The binder covers a surface of a bacterial SDR family oxidoreductase made up of an exposed strand edge, the helices on either side of it and the loops that adjoin them. No binding was measured, and every structure and outcome below is a computational prediction.

Target sequence: MIGSNKSAALAYAEKGIRINEVCTGIIDTPMVADMKESEGAAIDELIKLVPIARLGLPGEIASAVRCICSHGAAYVLGHALVVDGGYTIQ

Starting binder, an 88-residue minibinder: PININKIRGLLFNAEFFKDLGFDYIAYNKSPSGKEYALYAKDKDPDYKYALVSSIDRPNHGILSKTDKIKGYSIKELSEIAIKILEAQ

The binder's fourth strand pairs with target Arg18, Asn20 and Val22 through backbone hydrogen bonds. Its first two helices and nearby loops cover nonpolar target residues such as Met35, Ile61 and Val65, while its third helix lies against target Tyr12 and Ile19. Each round mutates the reference, the best binder so far, which is initially the starting design.

Round 1 changes Lys65 to Pro and Lys83 to Glu, and the predicted interface is about as good as the reference's. In the fourth strand, Lys65 makes backbone hydrogen bonds with target Arg18 but brings a like charge close to it. Proline, which has no amide hydrogen, gives up both the pairing and the repulsion, and these effects may offset each other. Glu83, in the third helix, hydrogen-bonds to target Tyr12. Neither mutation is kept.

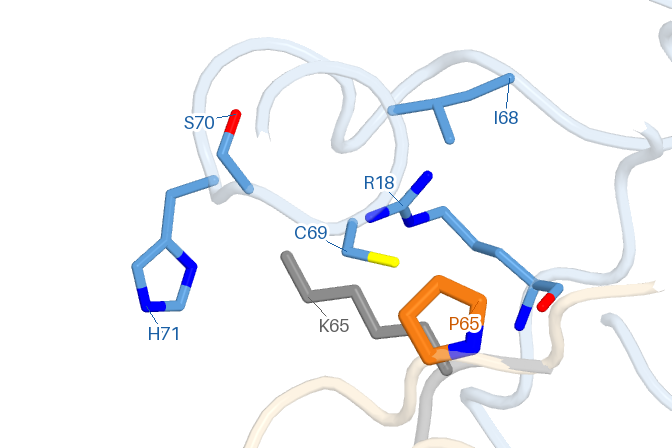
Lys65 to Pro near target Arg18 and Cys69, with the old side chain gray, the new one orange and target residues blue. The close-ups each come from a single predicted structure, whose polar contacts are dashed; only those that persist from model to model count as bonds in the text.

Round 2 modifies the fourth strand through His60 to Arg and Leu63 to Val, and predicted affinity holds steady. Arg60 retains contact with target Cys23 and adds a salt bridge to target Glu21. The shorter Val63 still pairs with target Asn20 but no longer reaches target Val65. A gain may be balancing a loss, and the reference stands.

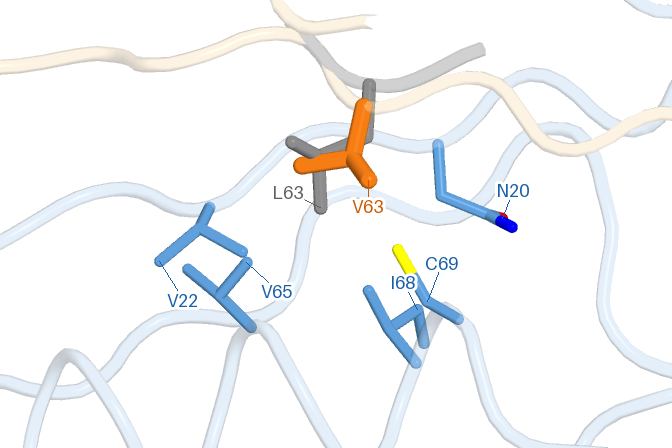
Leu63 to Val among target Asn20, Val65 and Ile68.

In round 3, Leu11 to Ile with Phe16 to Leu amounts to a large downgrade in predicted binding. From its loop, Leu11 rests against target Ile27, Thr29, Pro58 and Ile61, whereas isoleucine finds no stable partner. In the second helix, Leu16 touches target Pro58 but loses the phenylalanine's contact with target Val65. Poorer coverage of this nonpolar patch is a plausible cause, though the two discarded mutations cannot be judged separately.

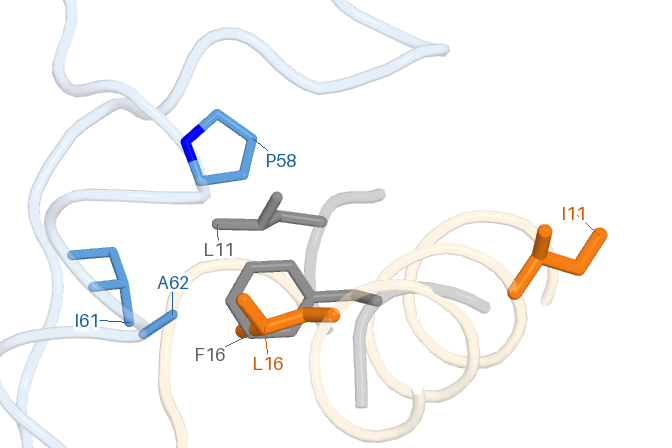
Leu11 to Ile and Phe16 to Leu near target Pro58, Ile61 and Ala62, with the old binder overlaid on the new pose.

In round 4, His60 to Gln in the fourth strand is predicted to disfavor binding. Glutamine touches target Glu21 as well as Cys23, but cannot form the salt bridge that arginine does. Binder Leu11, Phe12 and Phe16 each lose contact with part of the target helix bearing Ile61, which may outweigh the local gain. His60 stays.

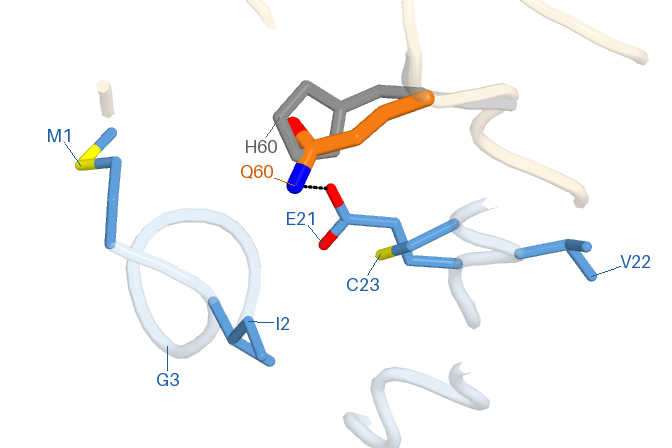
His60 to Gln beside target Glu21 and Cys23.

Round 5 tests Lys83 to Glu alone, and engagement with the target likely remains steady. Glutamate trades the lysine's contacts with target Ala8 and Ala11 for a hydrogen bond to target Tyr12. The position appears to accept either charge, and the reference is unchanged.

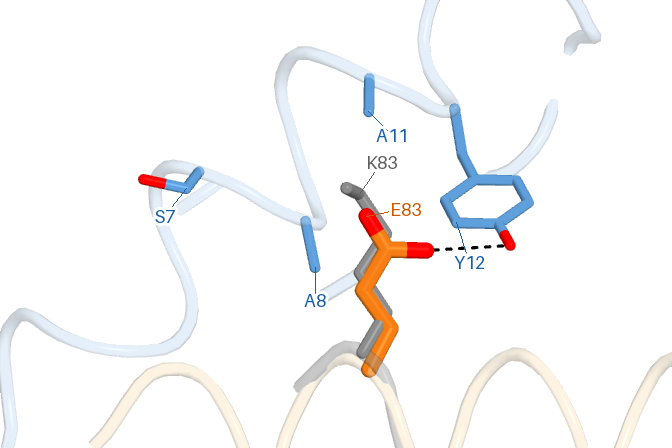
Lys83 to Glu beside target Ala8, Ala11 and Tyr12.

With Leu51 to Gln in round 6, the modelled interface is likely worse than the reference's. This third-strand leucine only grazes target Cys69, and glutamine makes no lasting contact, so the interface offers little explanation. A polar side chain may disturb the binder's own packing here. Leu51 is retained.

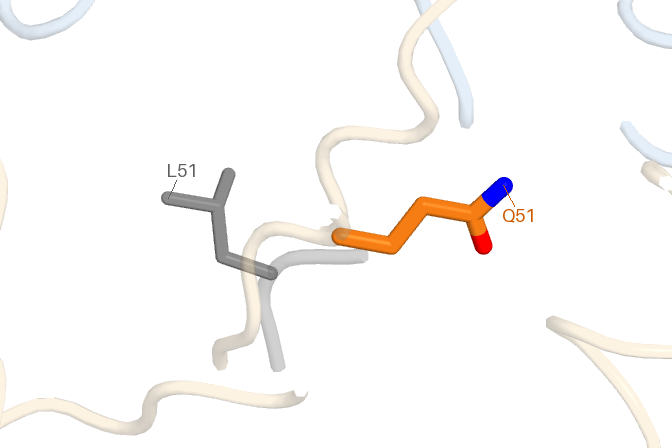
Leu51 to Gln, with the old binder overlaid on the new pose and no target residue close enough to show.

Round 7 alters the fourth strand through Gly61 to Phe, and predicted affinity rises. The backbone pairing with target Val22 persists, and the new ring lies against target Val22 and Thr24. It probably fills space that glycine leaves empty, and phenylalanine also suits a strand better. Elsewhere, binder Asp46 gains a hydrogen bond to target His71, while binder Leu11 leaves target Ile27 and Thr29. This variant becomes the reference.

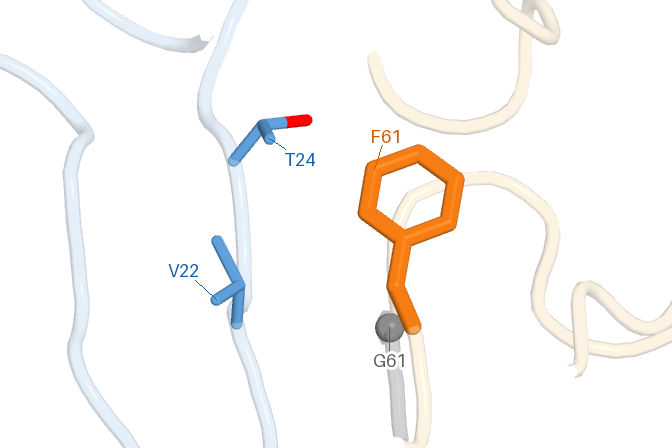
Gly61 to Phe against target Val22 and Thr24.

In round 8, Tyr49 to Met with Tyr72 to Phe is a predicted downgrade. Both mutations remove a hydroxyl. Third-strand residue 49 loses its hydrogen bond to the backbone of target Cys69, and loop residue 72 loses one to the backbone of target Lys15, although both keep their packing. Either loss could matter, and both tyrosines remain.

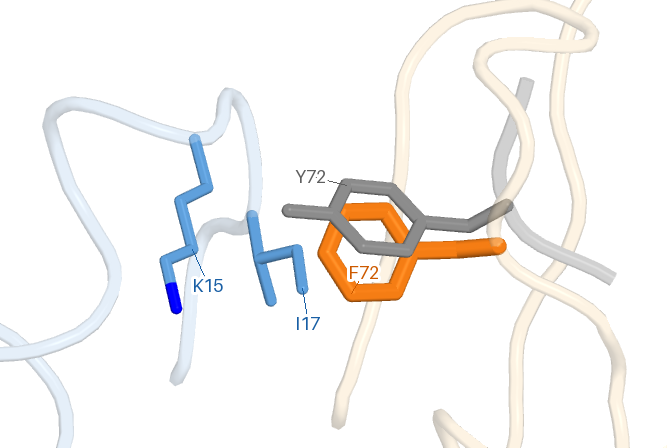
Tyr72 to Phe beside target Lys15 and Ile17.

In round 9, Leu10 to Phe in the first helix and Phe61 to Val in the fourth strand together disfavor binding in the model. The pose shifts, and Phe10 fails to keep the leucine's contacts with target Met31 and Val32. Val61 loses both the pairing with target Val22 and the ring's packing. This is consistent with a benefit from bulk at position 61, but Phe10 may share responsibility. Both are dropped.

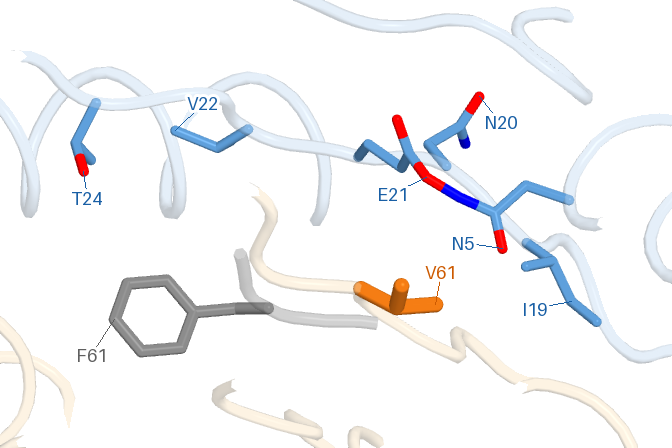
Phe61 to Val near target Asn20, Glu21, Val22 and Thr24.

Round 10 introduces Lys65 to Val, and engagement likely fades. Valine preserves the pairing with target Arg18 and removes the like charge, but forfeits a hydrogen bond to the backbone of target Ser70. Binder Asp46 also leaves target His71, and Phe61 leaves target Thr24. In this setting the losses seem to outweigh the charge relief, so Lys65 stays.

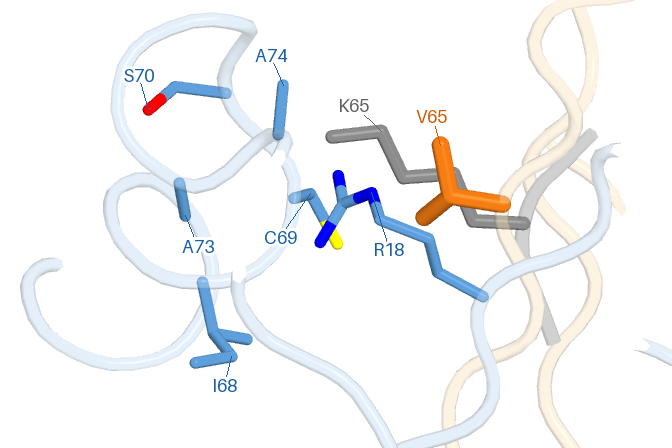
Lys65 to Val near target Arg18, Cys69 and Ser70.

With Asp44 to Thr in round 11, the predicted interface is far worse than the reference's. This loop aspartate only brushes target His71, and threonine has no steady partner. However, binder Asp46, Lys65 and Thr66 lose hydrogen bonds to target His71, Ser70 and Gly16, respectively. Asp44, which is retained, may therefore help organize this end of the binder.

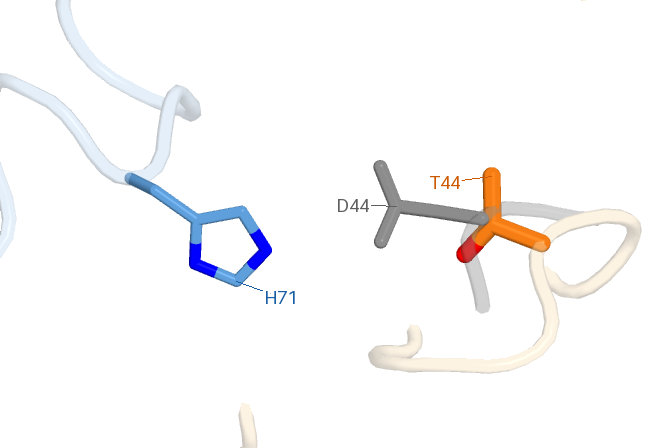
Asp44 to Thr near target His71.

Round 12 modifies the binder through Leu11 to Asn and Tyr49 to His, and predicted affinity rises. Residue 11 has no stable target contact before or after, and His49 touches target Cys69 without the tyrosine's hydrogen bond. The pose shifts, with binder Pro58 replacing Asn59 as the backbone partner of target Thr24. Local contacts do not explain the gain, and neither mutation can be credited alone. Both enter the reference.

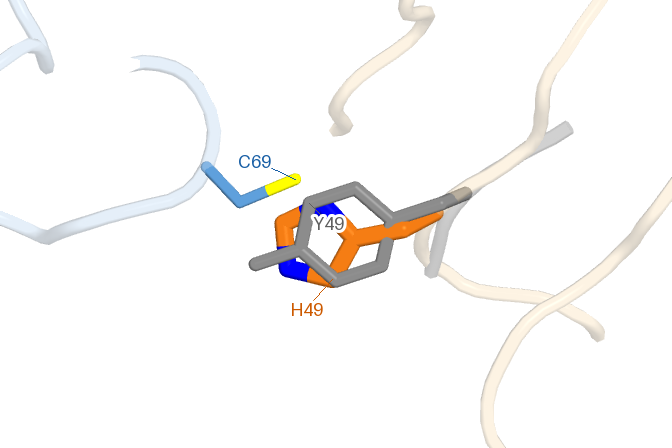
Tyr49 to His beside target Cys69.

In round 13, Lys65 to Val on the new reference is a downgrade to predicted binding. Lysine now lies against target Ile17, whereas valine restores backbone pairing with target Arg18. Binder Pro58 cedes target Thr24 to Asn59, and binder Leu20 leaves target Arg66. The restored pairing appears insufficient by itself, and the mutation is set aside.

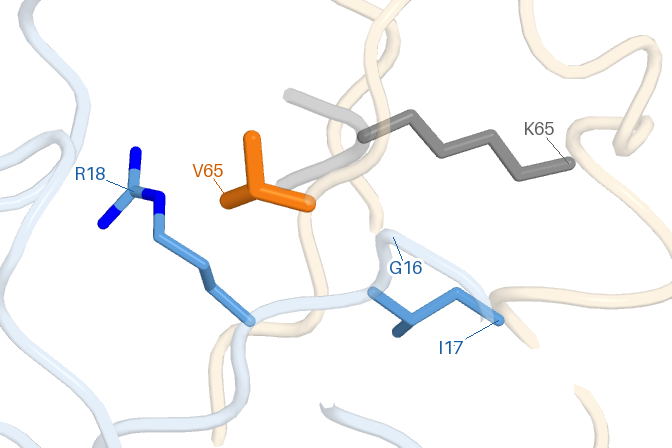
Lys65 to Val beside target Gly16, Ile17 and Arg18.

In round 14, Asn13 to Asp, in the loop after the first helix, has a neutral predicted influence on binding. Neither side chain holds a target contact, which probably explains why the added charge matters little. The reference stands.

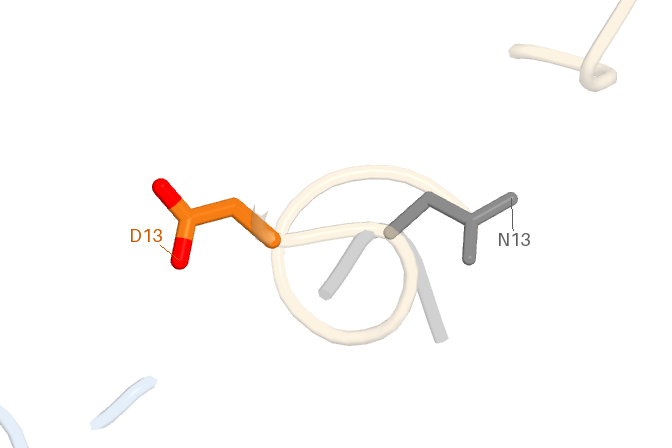
Asn13 to Asp, with no target residue close enough to show.

Round 15 changes Ile84 to Arg in the third helix, and engagement likely weakens. Isoleucine sits against target Ala8 and Ile19. Arginine keeps the Ile19 contact and hydrogen-bonds to target Asn5, but leaves Ala8. A long, charged side chain seems ill suited to this largely nonpolar spot, and it is not adopted.

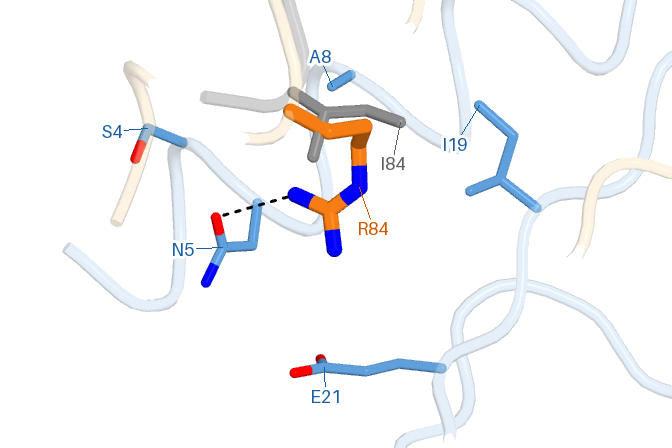
Ile84 to Arg among target Asn5, Ala8 and Ile19.

With Pro58 to Thr in round 16, the modelled interface is likely worse than the reference's. Proline packs against target Thr24 and pairs with its backbone, while threonine only skims that region. Binder Arg8 also loses a backbone hydrogen bond to the same target residue. The rigid proline may hold this loop in shape, and it stays.

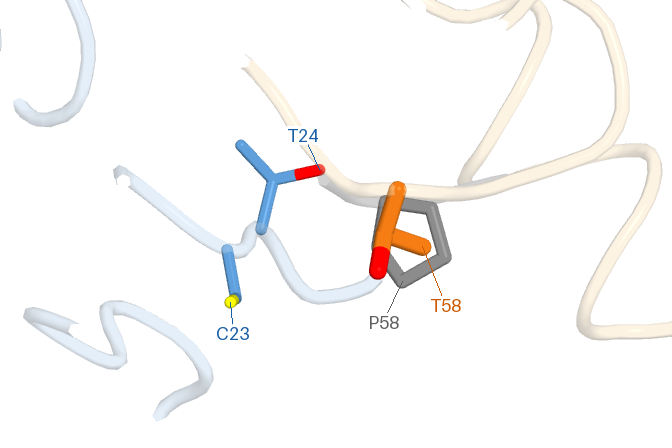
Pro58 to Thr near target Cys23 and Thr24.

Round 17 combines Asn13 to Asp with Lys65 to Val, and predicted affinity falls sharply. Asp13 again has no stable target contact. Val65 pairs with target Arg18 and touches target Cys69, while binder Leu10 and Leu20 lose target Val32 and Arg66, respectively. The contacts do not explain why the pair fares so much worse than either mutation alone. Neither is kept.

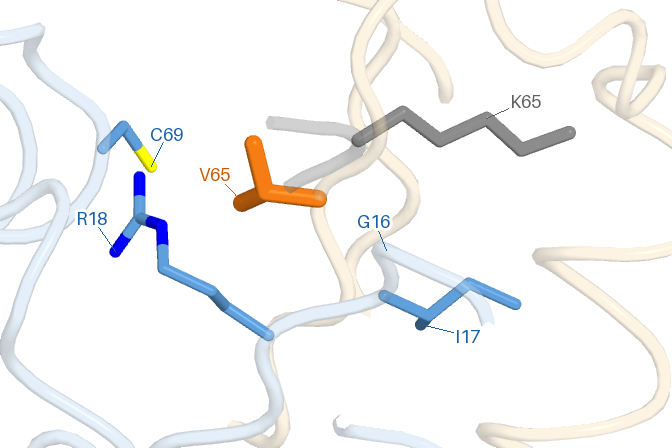
Lys65 to Val near target Ile17, Arg18 and Cys69.

In round 18, Glu15 to Asp in the second helix is a neutral mutation for predicted binding. The charge is conserved, and neither residue makes steady contact with the target. Binder Leu10 moves from target Met31 and Val32 to target Thr24 with no evident net effect, and the reference is unchanged.

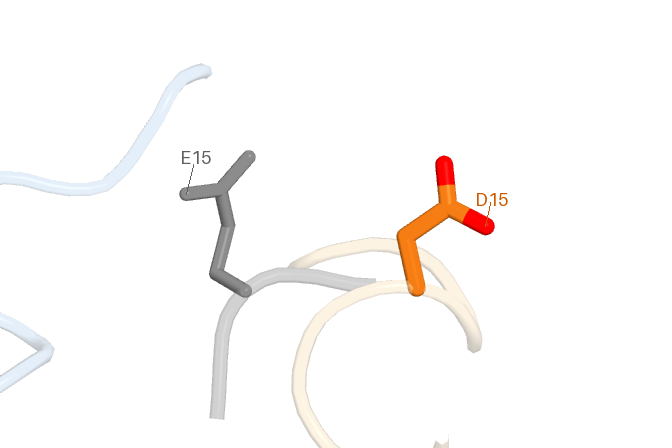
Glu15 to Asp, with the old binder overlaid on the new pose and no target residue close enough to show.

In round 19, Leu63 to Ile, Lys65 to Val, Ile69 to Lys and Ile84 to Val together favor binding in the model. Ile63 and Val65 pair with the backbone of target Asn20 and Arg18, and binder Asn59 takes over from Pro58 at target Thr24. Val84 stays against target Ile19 and trades Ala8 for Asn5. Loop residue 69 goes from grazing target Lys15 to no stable contact, while binder Tyr47 gains a hydrogen bond to target His71. Side chains branched at the beta carbon suit strands and may support the longer pairing. Since Val65 alone lowers the prediction, the benefit appears to depend on its companions, none of which is isolated. All four are carried forward.

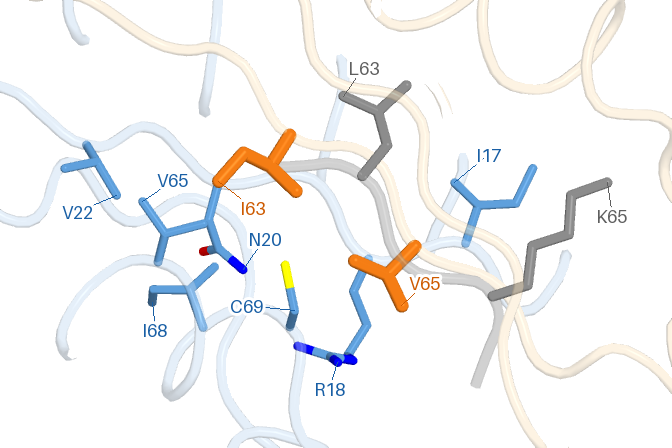
Leu63 to Ile and Lys65 to Val near target Arg18, Asn20 and Cys69.

The round 19 variant is the best overall, combining the mutations of rounds 7, 12 and 19. Its interface is predicted with confidence and to be far better than that of the starting design.

Final binder sequence: PININKIRGLNFNAEFFKDLGFDYIAYNKSPSGKEYALYAKDKDPDYKHALVSSIDRPNHFIISVTDKKKGYSIKELSEIAIKVLEAQ

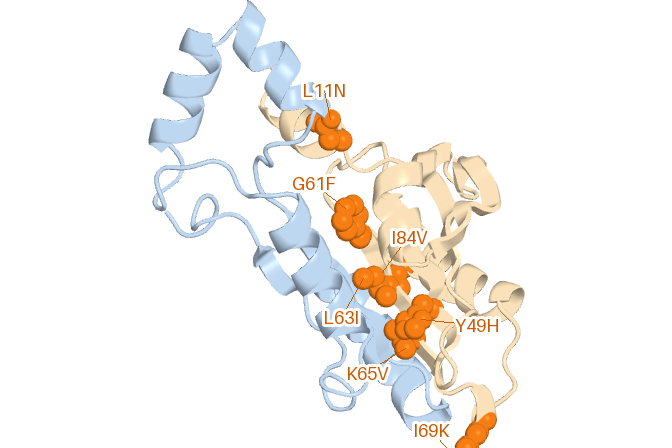
The final complex, with the target pale blue, the binder pale orange and side chains that differ from the start as orange spheres.

The predictions favor a binder that pairs along the target's strand edge, with binder positions 59, 61, 63 and 65 facing target Thr24, Val22, Asn20 and Arg18. The clearest single gain is a large aromatic side chain at binder position 61, over target Val22 and Thr24. Isoleucine at 63 and valine at 65 are favored as part of a combination.

Nonpolar side chains cover the flanks in the best model. Binder Ile4, Ile7 and Leu10 meet the region of target Ile26, Met31, Met35 and Leu46, and binder Phe12, Phe16 and Leu20 cover target Ile61, Ala62 and Val65. Binder Ile80 and a compact nonpolar residue at 84 cover target Ile19. At the rim, binder Tyr47, His49 and Tyr72 supply hydrogen bonds to target His71 and the backbones of target Cys69 and Lys15.

The predictions tolerate the changes tried at binder positions 13, 15 and 83. They disfavor glutamine at 51 or 60, arginine at 84, threonine at 58 and valine at 65 on its own. They weigh most heavily against threonine in place of Asp44, despite its slight target contact, and against the pairs Ile11 with Leu16 and Asp13 with Val65.